Antibody Fv replacements against an Acidimicrobiales single-stranded DNA-binding protein

Target, single-stranded DNA-binding protein from an Acidimicrobiales bacterium: MNVVVLHGTLSSDAVTRALPSGDRLVQLELTIREAGSPTASVPLAWIGAPARATSWLAGTELVVRGRVQRRFFRVSGTTSSRTEVVVEAAVPARQRARASALVRAASVVLADGSETDALEVR

Starting Fv: VH: EVQLLESGGGLVQPGGSLRLSCAASGFTFSDSNMNWVRQAPGKGLEWVSSIRGADGITYYADSLKGRFTISRDNSKNTLYLQMNSLRAEDTAVYYCARYGKRGFDIWGQGTLVTVSS VL: QSVLTQPPSASGTPGQRVTISCTGTSSNVGALNGVSWYQQLPGTAPKLLIYGDNKRPSGVPNRFSGSKSGTSASLAISGLRSEDFADYYCGTDDYKKISLVFGGGTRLEIK

Here is the predicted structure of the unmutated complex.
């Protein structure tokens, strides 16, 4: 299972690209600050992003659910890698009901194959 | 009723040019993301180029190295591929295809381009 | 050379089940946009068979099914029939290359 939930702040404006599939790609840089930890920067790729995401500016606070991926590529004969998150859903953190629903959807994935899904899941 | 019909294929010498056309009917062409996909004899499918319906943005496979130009005329429901500086490896059947939410959901029958001396 | 890797051939006997694999990378098959499968009968244009990893368009029998795990997709054909003799291609987009990509194709033979 590959599920991640992130809460952070955009360090730059959203970058939008049109794909030949007809989907919108929105690329985001999310900075995560936690007490006692170094600042983390996470590149995000959102394929099929909603139109509202294209206008998100640096400083926008987001809650994101997605999948962690590691890409390998060559630079001057040396193999390098980058960690990125492919976004499933993202909302501004101030939209608390939507942020809670986004996190709850990740919990449903964890309950997969459980009889609690048939009894009490909602 | 939904149809894509390619034309303009033929025999051409290396270094020559051809323009392919694809007539569309039975769907809203102007909203559709249109593509060329080619298949060399005995080989697999290779995406060549796309043009979006919404904004007219174009895309090309890296292997073309700027030799081909995709275009559309929405008033005529027609997709075009201008092929210049043709090489023997461009010999293929060229398909016109729509890429929708379901992938390549509409295909033409193809037009053969043969590049040889 | 194809971006997505498929076995060049597969075979089965009538009534059996066969699977065809399609292996890509994190920027195509491993991304969240769907994998499609295409059937190309001899001498004809390709036809959409599966989209969105596992969905069938209207008119495609339910003996055709698709699945995906990680960077690998699979087409399963149950109840094989002689008319299933064809080439099968997987396809999707690649969000890093900003392109549409295909597998190399699998020739399915019915013995």
């Amino acid at each position: 299972m590959n599920v991640v939930v992130l809460h952070g702040t955009l360090s730059s404006d959203a970058v939008t690209r049109a794909l030949p599939s007809g989907d919108r790609l929105v690329q985001l840089e999310l900075t995560i600050r936690e007490a006692g930890s170094p600042t983390a920067s996470v590149p995000l790729a959102w394929i099929g992003a909603p139109a509202r995401a294209t206008s998100w500016l640096a400083g926008t606070e987001l809650v994101v659910r997605g999948r962690v991926q590691r890409r390998f590529f060559r630079v001057s004969g040396t193999t390098s890698s980058r960690t990125e998150v492919v976004v499933e859903a993202a909302v501004p953190a101030r939209q608390r009901a939507r942020a809670s629903a986004l996190v709850r959807a990740a919990s449903v994935v964890l309950a997969d194959g459980s009889e609690t899904d048939a009894l009490e899941v909602r | 009723e939904v149809q894509l019909l390619e034309s303009g294929g033929g025999l051409v010498q290396p270094g020559g040019s051809l323009r392919l056309s694809c007539a569309a009917s039975g769907f809203t062409f102007s909203d559709s993301n249109m593509n060329w996909v080619r298949q060399a004899p005995g080989k697999g499918l290779e995406w060549v180029s796309s043009i979006r319906g919404a904004d007219g943005i174009t895309y090309y496979a890296d292997s073309l190295k700027g030799r081909f130009t995709i275009s559309r005329d929405n008033s005529k429901n027609t997709l075009y591929l201008q092929m210049n500086s043709l090489r023997a490896e461009d010999t293929a059947v060229y398909y016109c295809a729509r890429y929708g939410k379901r992938g390549f959901d509409i295909w033409g029958q193809g037009t053969l381009v043969t590049v040889s001396s | 050379q194809s971006v997505l890797t498929q076995p060049p051939s597969a075979s089965g006997t009538p009534g059996q089940r066969v699977t065809i694999s399609c292996t890509g990378t994190s920027s195509n098959v491993g991304a969240l946009n769907g994998v499609s499968w295409y059937q190309q009968l001899p001498g004809t244009a390709p036809k959409l068979l599966i989209y969105g990893d596992n969905k069938r368009p209207s008119g495609v029998p339910n003996r055709f099914s698709g699945s995906k795990s990680g960077t690998s997709a699979s087409l399963a054909i149950s109840g094989l029939r002689s008319e299933d003799f064809a080439d099968y291609y997987c396809g999707t987009d690649d969000y890093k290359k900003i392109s549409l990509v295909f597998g190399g194709g699998t020739r399915l033979e019915i013995k």

Numbering is sequential along each chain; binder residues are marked VH or VL, and unmarked residues are the target's. Initially, both chains gripped the Ala18–Gly22 turn, while VL also covered a sheet where Leu25, Ala45, Ile47 and Val86 lay beside polar Arg67, Gln69, Arg71 and Glu84. All structures and binding effects were computed by structure prediction, not measured. Each step modified the parent, the best design so far.

The first step combined VH Asn33→Phe and Gly100→Asp with VL Ser26→Asn and Ile98→Val, and ranked far worse. In the parent, both VH residues grazed the turn, VL Ser26 hydrogen-bonded to Gln69, and VL Ile98 lay against Arg17 and Leu19. The variant could not be placed reliably, leaving the cause unresolved.

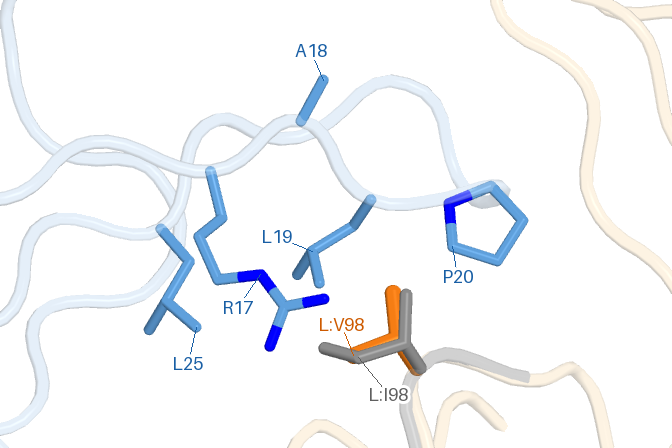
VL Ile98→Val overlaid on the parent pose near Arg17 and Leu19, with the old side chain gray, the new orange and target residues blue. The close-ups each come from a single predicted structure, whose polar contacts are dashed; the text follows the consensus of the predictions, so the two can differ.

VL Tyr95→Arg alone sharply decreased predicted affinity. The tyrosine had covered Leu25, Ala45 and Ile47 while hydrogen-bonding to Glu84; arginine gave no dependable binding mode. A flexible, charged side chain was probably a poor substitute for a ring on this nonpolar patch.

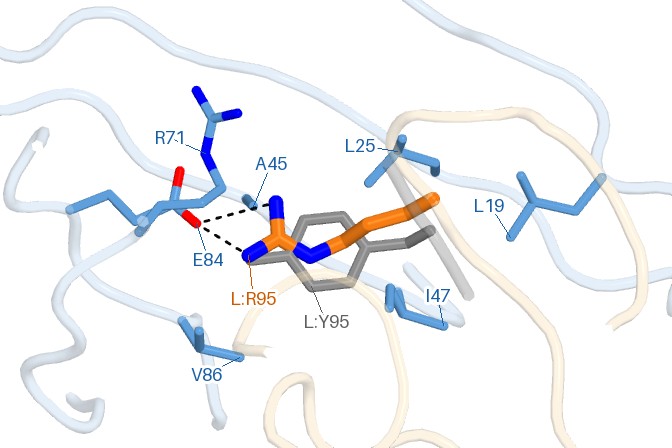
VL Tyr95→Arg near Leu25, Ala45, Ile47 and Glu84.

VL Leu32→Phe ranked better and became the parent. Phenylalanine kept leucine's contacts with Arg67, Val86 and Glu88 and also reached Val87, suggesting that the broader ring covered these strands more fully.

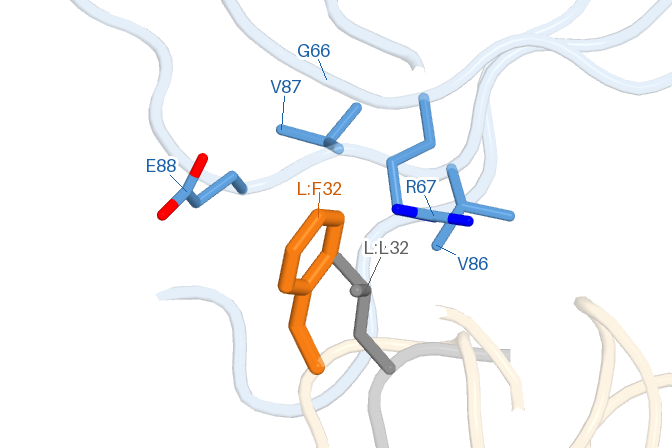
VL Leu32→Phe near Arg67 and Val86–Glu88.

VL Asn33→Ile left the ranking essentially unchanged and was not kept. Either side chain rested on Ile47. Added contacts elsewhere, from VH Trp47 and VH Ser50 to Pro20 and from VL Phe32 to Gly66, brought no evident benefit.

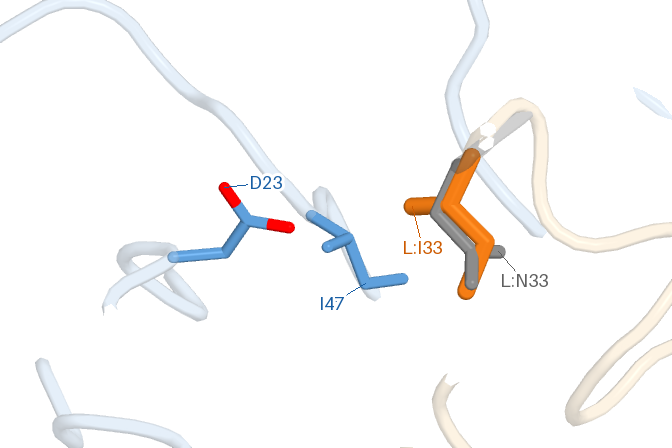
VL Asn33→Ile near Asp23 and Ile47.

Together, VH Asn33→Tyr, Ser50→Tyr, Arg52→Ile and Tyr59→Leu were expected to hurt badly. VH Arg52 and VH Tyr59 had hydrogen-bonded to the backbones of Leu19 and Ala18, which aliphatic side chains cannot do, and the new tyrosines may have crowded Pro20. No credible pose emerged to check either idea.

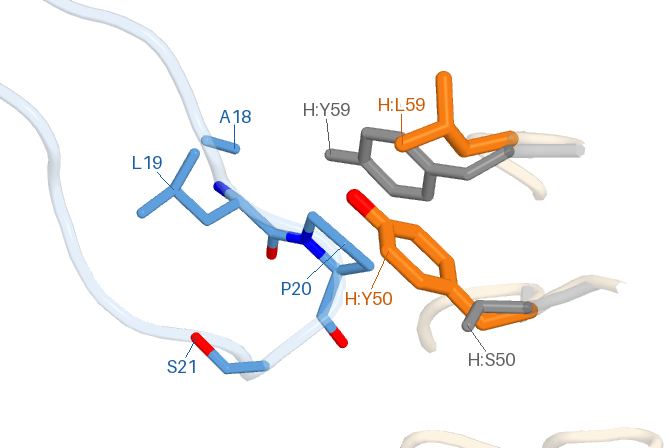
VH Tyr59→Leu and Ser50→Tyr overlaid on the parent pose near Ala18–Ser21.

With VL Ala31→Phe, Asn33→Met and Lys96→Tyr, predicted affinity fell steeply. VL Phe31 pressed on Ile47, Gln69 and Val86, where alanine had made little contact, and VL Met33 stayed on Ile47. VL Tyr96 traded a Glu84 salt bridge for packing against Arg71 and Phe73, while VL Phe32 lost Val87. The added bulk may have disturbed the fit.

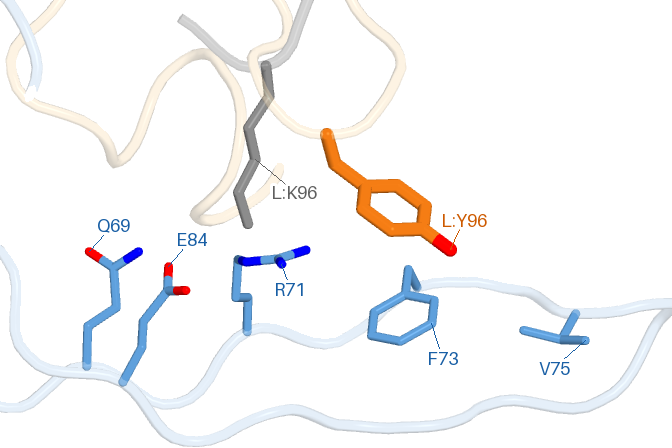
VL Lys96→Tyr near Arg71, Phe73 and Glu84.

The next step, VL Gly30→Val, Asp93→Pro, Tyr95→Trp and Ile98→Ala, ranked worse. VL Trp95 still covered Leu25, Ala45 and Ile47 but lacked the Glu84 hydrogen bond, and VL Pro93 touched Ser21 without aspartate's bond to it. VL Ala98 gave up packing against Arg17 and Leu19, and VL position 30 remained peripheral. VL Phe32 also lost Arg67, Val86 and Val87, so the penalty may have had several sources.

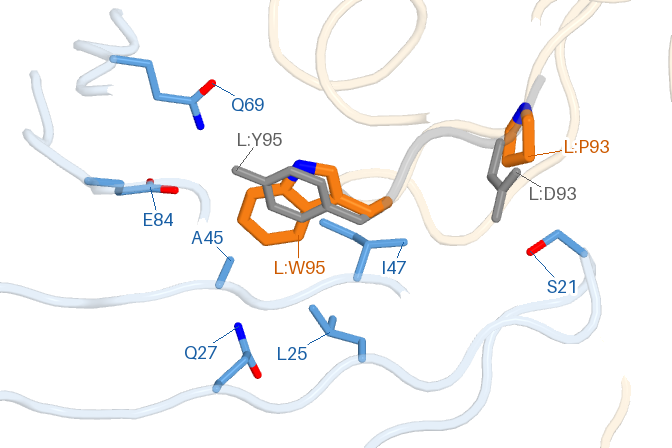
VL Tyr95→Trp and Asp93→Pro near Ser21, Leu25, Ile47 and Glu84.

VH Arg52→Gly and Tyr59→Asn, with VL Ser26→Lys and Ser99→Arg, greatly decreased predicted affinity. The hydrogen bonds to the Ala18 and Leu19 backbones disappeared, plausibly because the shorter VH residues could not reach. VL Lys26 bonded to the Arg70 backbone instead of Gln69, and VL position 99 still only brushed Pro20. New bonds from VH Asn33 to the turn did not compensate.

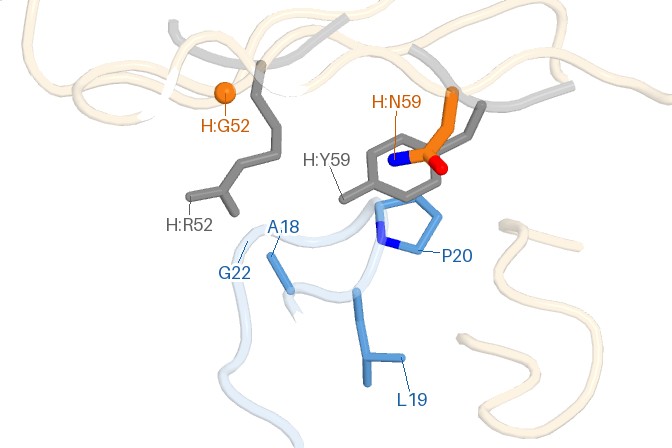
VH Tyr59→Asn and Arg52→Gly near Ala18, Leu19 and Pro20.

VL Asn33→Ile, Gly34→Arg and Lys96→Arg increased predicted affinity and were carried forward. VL Arg96 kept the Glu84 salt bridge and now lay against Arg71, as arginines can despite their like charge. VL Ile33, previously neutral alone, stayed on Ile47, and VL Arg34 made no persistent contact. VL Phe32 gained Gly66, but hydrogen bonds to Leu19 and Gln69 were lost, so the contacts did not clearly explain the gain.

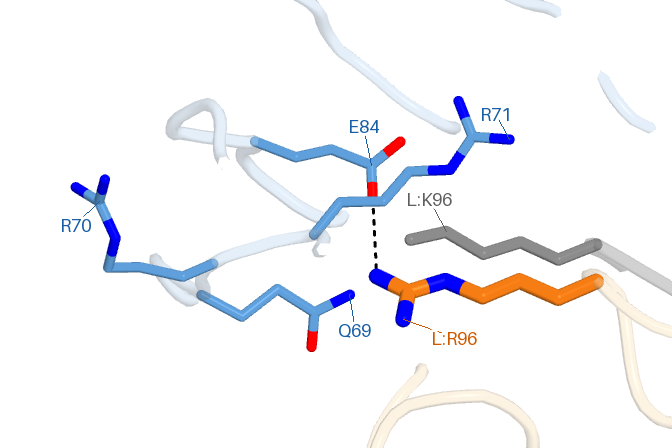
VL Lys96→Arg near Arg71 and Glu84.

Adding VL Asp53→Asn, Pro57→Ala, Asp93→Leu and Ile98→Met was expected to help, and produced the next parent. VL Asp93 had hydrogen-bonded to Ser21 but sat near the similarly charged Asp23; leucine instead nestled against Leu19, Pro20 and Ser21. VL Asn53 gained a hydrogen bond to Asp117, VL Arg34 now paired with Asp23, and VH Arg52 regained its Leu19 bond. VL Met98 kept Leu19 but not Arg17, and VL position 57 stayed outside the interface. Removing negative charge near target aspartates plausibly contributed, although no replacement was isolated.

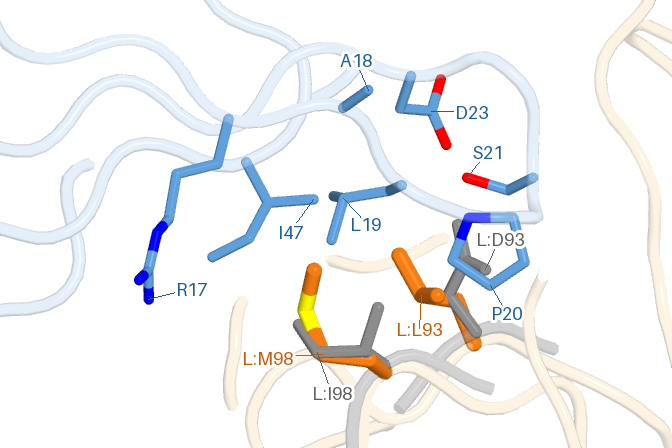
VL Asp93→Leu and Ile98→Met near Leu19–Ser21 and Asp23.

A variant carrying VH Arg52→Tyr and Tyr99→Phe with VL Ile33→Leu ranked far worse. VH Tyr52 touched Gly22 in place of arginine's Ala18 contact and Leu19 backbone bond. VH Phe99 and VL Leu33 retained Ser21 and Ile47, respectively, making the lost arginine the likeliest, though unproven, cause.

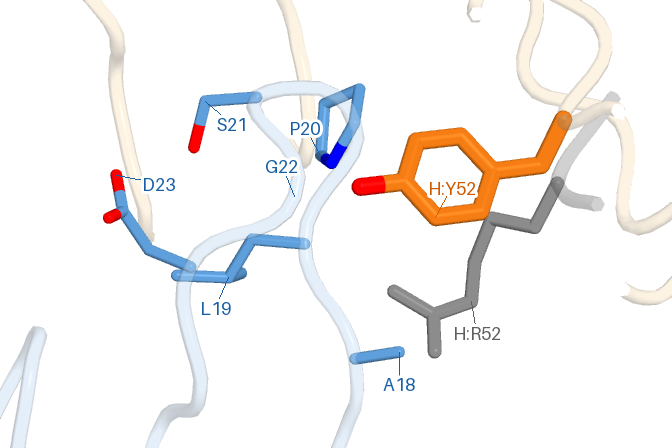
VH Arg52→Tyr near Ala18, Leu19 and Gly22.

After VL Ile33→Lys, Met98→Ala, Ser99→Glu and Leu100→Tyr, predicted affinity decreased sharply. VL Lys33 left Ile47 for Thr116 and Asp117, VL Ala98 scarcely reached Leu19, and VL Phe32 lost Gly66 and Arg67. VL position 99 remained marginal. The lost packing apparently outweighed new hydrogen bonds from VL Tyr100 to the Pro20 and Ser21 backbones.

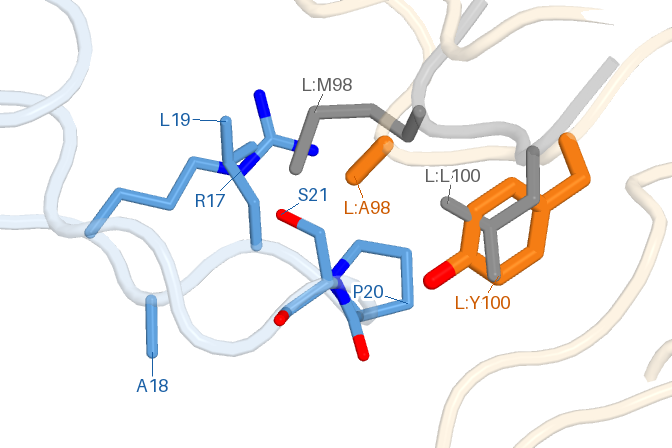
VL Leu100→Tyr and Met98→Ala near Arg17–Ser21.

VL Arg96→Ile ranked level with the parent, which was retained. Isoleucine still lay against Arg71 but could not pair with Glu84. Either that salt bridge mattered little, or relief of repulsion from Arg71 offset its loss.

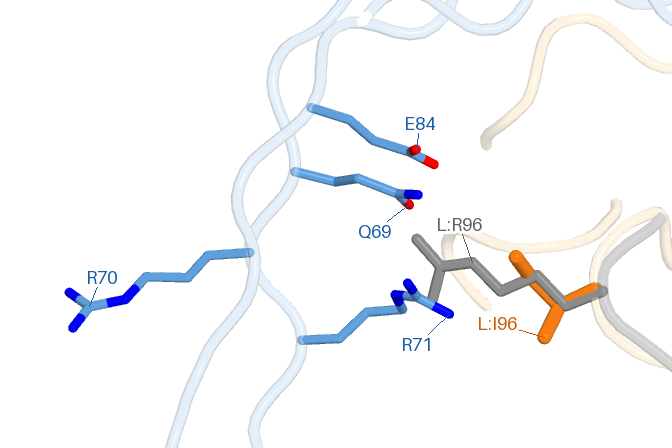
VL Arg96→Ile near Arg71 and Glu84.

The single replacement VL Ile33→Asp was expected to hurt severely. Aspartate lost Ile47 and found no stable partner, while VL Phe32 exchanged Gly66 and Arg67 for Ile47. Since similarly sized asparagine had been tolerated earlier, charge beside a nonpolar residue was the probable problem.

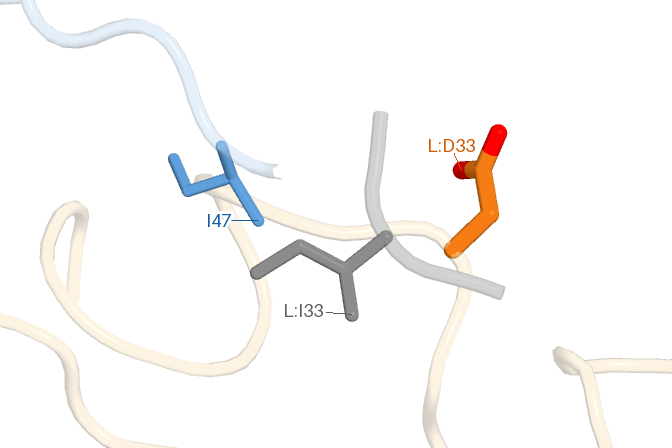
VL Ile33→Asp near Ile47.

Combining VH Gly100→Pro with VL Ile33→Phe, Asn53→Ile and Tyr95→Gly gave a far worse ranking. The binder shifted on the target. VL Gly95 made only a backbone hydrogen bond to Gln69, abandoning the nonpolar patch and Glu84. VL Ile53 lost Asp117 and VH Pro100 no longer grazed Ser21, although VL Phe33 kept Ile47. Removing the tyrosine ring probably contributed, consistent with the earlier replacements there.

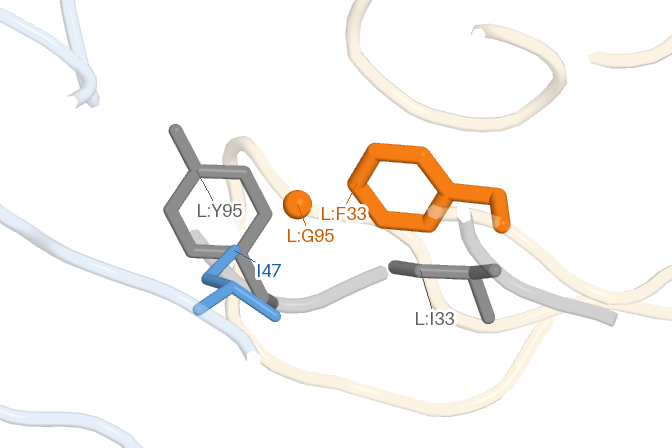
VL Tyr95→Gly and Ile33→Phe near Ile47, with the parent overlaid on the new pose.

The best design carried VL Leu32→Phe, Asn33→Ile, Gly34→Arg, Asp53→Asn, Pro57→Ala, Asp93→Leu, Lys96→Arg and Ile98→Met, and ranked far above the start. Its confidently modelled interface also included the target's acidic tail, with salt bridges from VL Lys55 to Glu120 and VL Lys68 to Asp117, and a backbone hydrogen bond between VL Phe32 and Ala118.

Final Fv: VH: EVQLLESGGGLVQPGGSLRLSCAASGFTFSDSNMNWVRQAPGKGLEWVSSIRGADGITYYADSLKGRFTISRDNSKNTLYLQMNSLRAEDTAVYYCARYGKRGFDIWGQGTLVTVSS VL: QSVLTQPPSASGTPGQRVTISCTGTSSNVGAFIRVSWYQQLPGTAPKLLIYGNNKRASGVPNRFSGSKSGTSASLAISGLRSEDFADYYCGTLDYRKMSLVFGGGTRLEIK

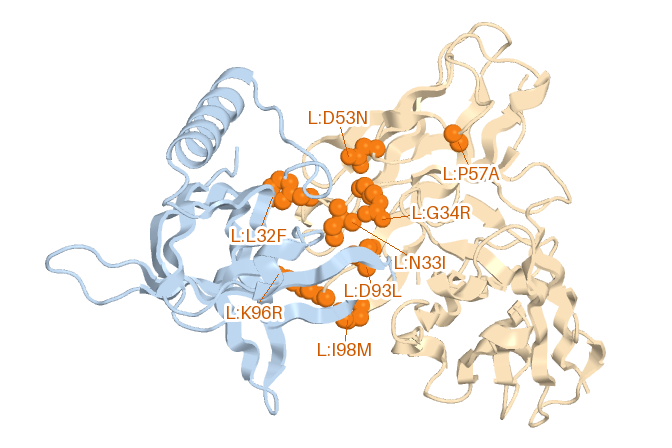
The final complex, with the target pale blue, the binder pale orange and side chains differing from the start as orange spheres.

On the sheet, the predictions favored tyrosine at VL 95, phenylalanine at VL 32 and an uncharged residue such as isoleucine at VL 33, while VL 96 accepted arginine or isoleucine. On the weaker evidence of combined replacements, they favored VH Arg52 and VH Tyr59 for bonding to the turn's backbone, substantial nonpolar side chains at VL 93 and 98, and neutral or positive residues facing Asp23 and the tail. They disfavored charge at VL 33 or 95 and, more tentatively, trading established packing for extra hydrogen bonds.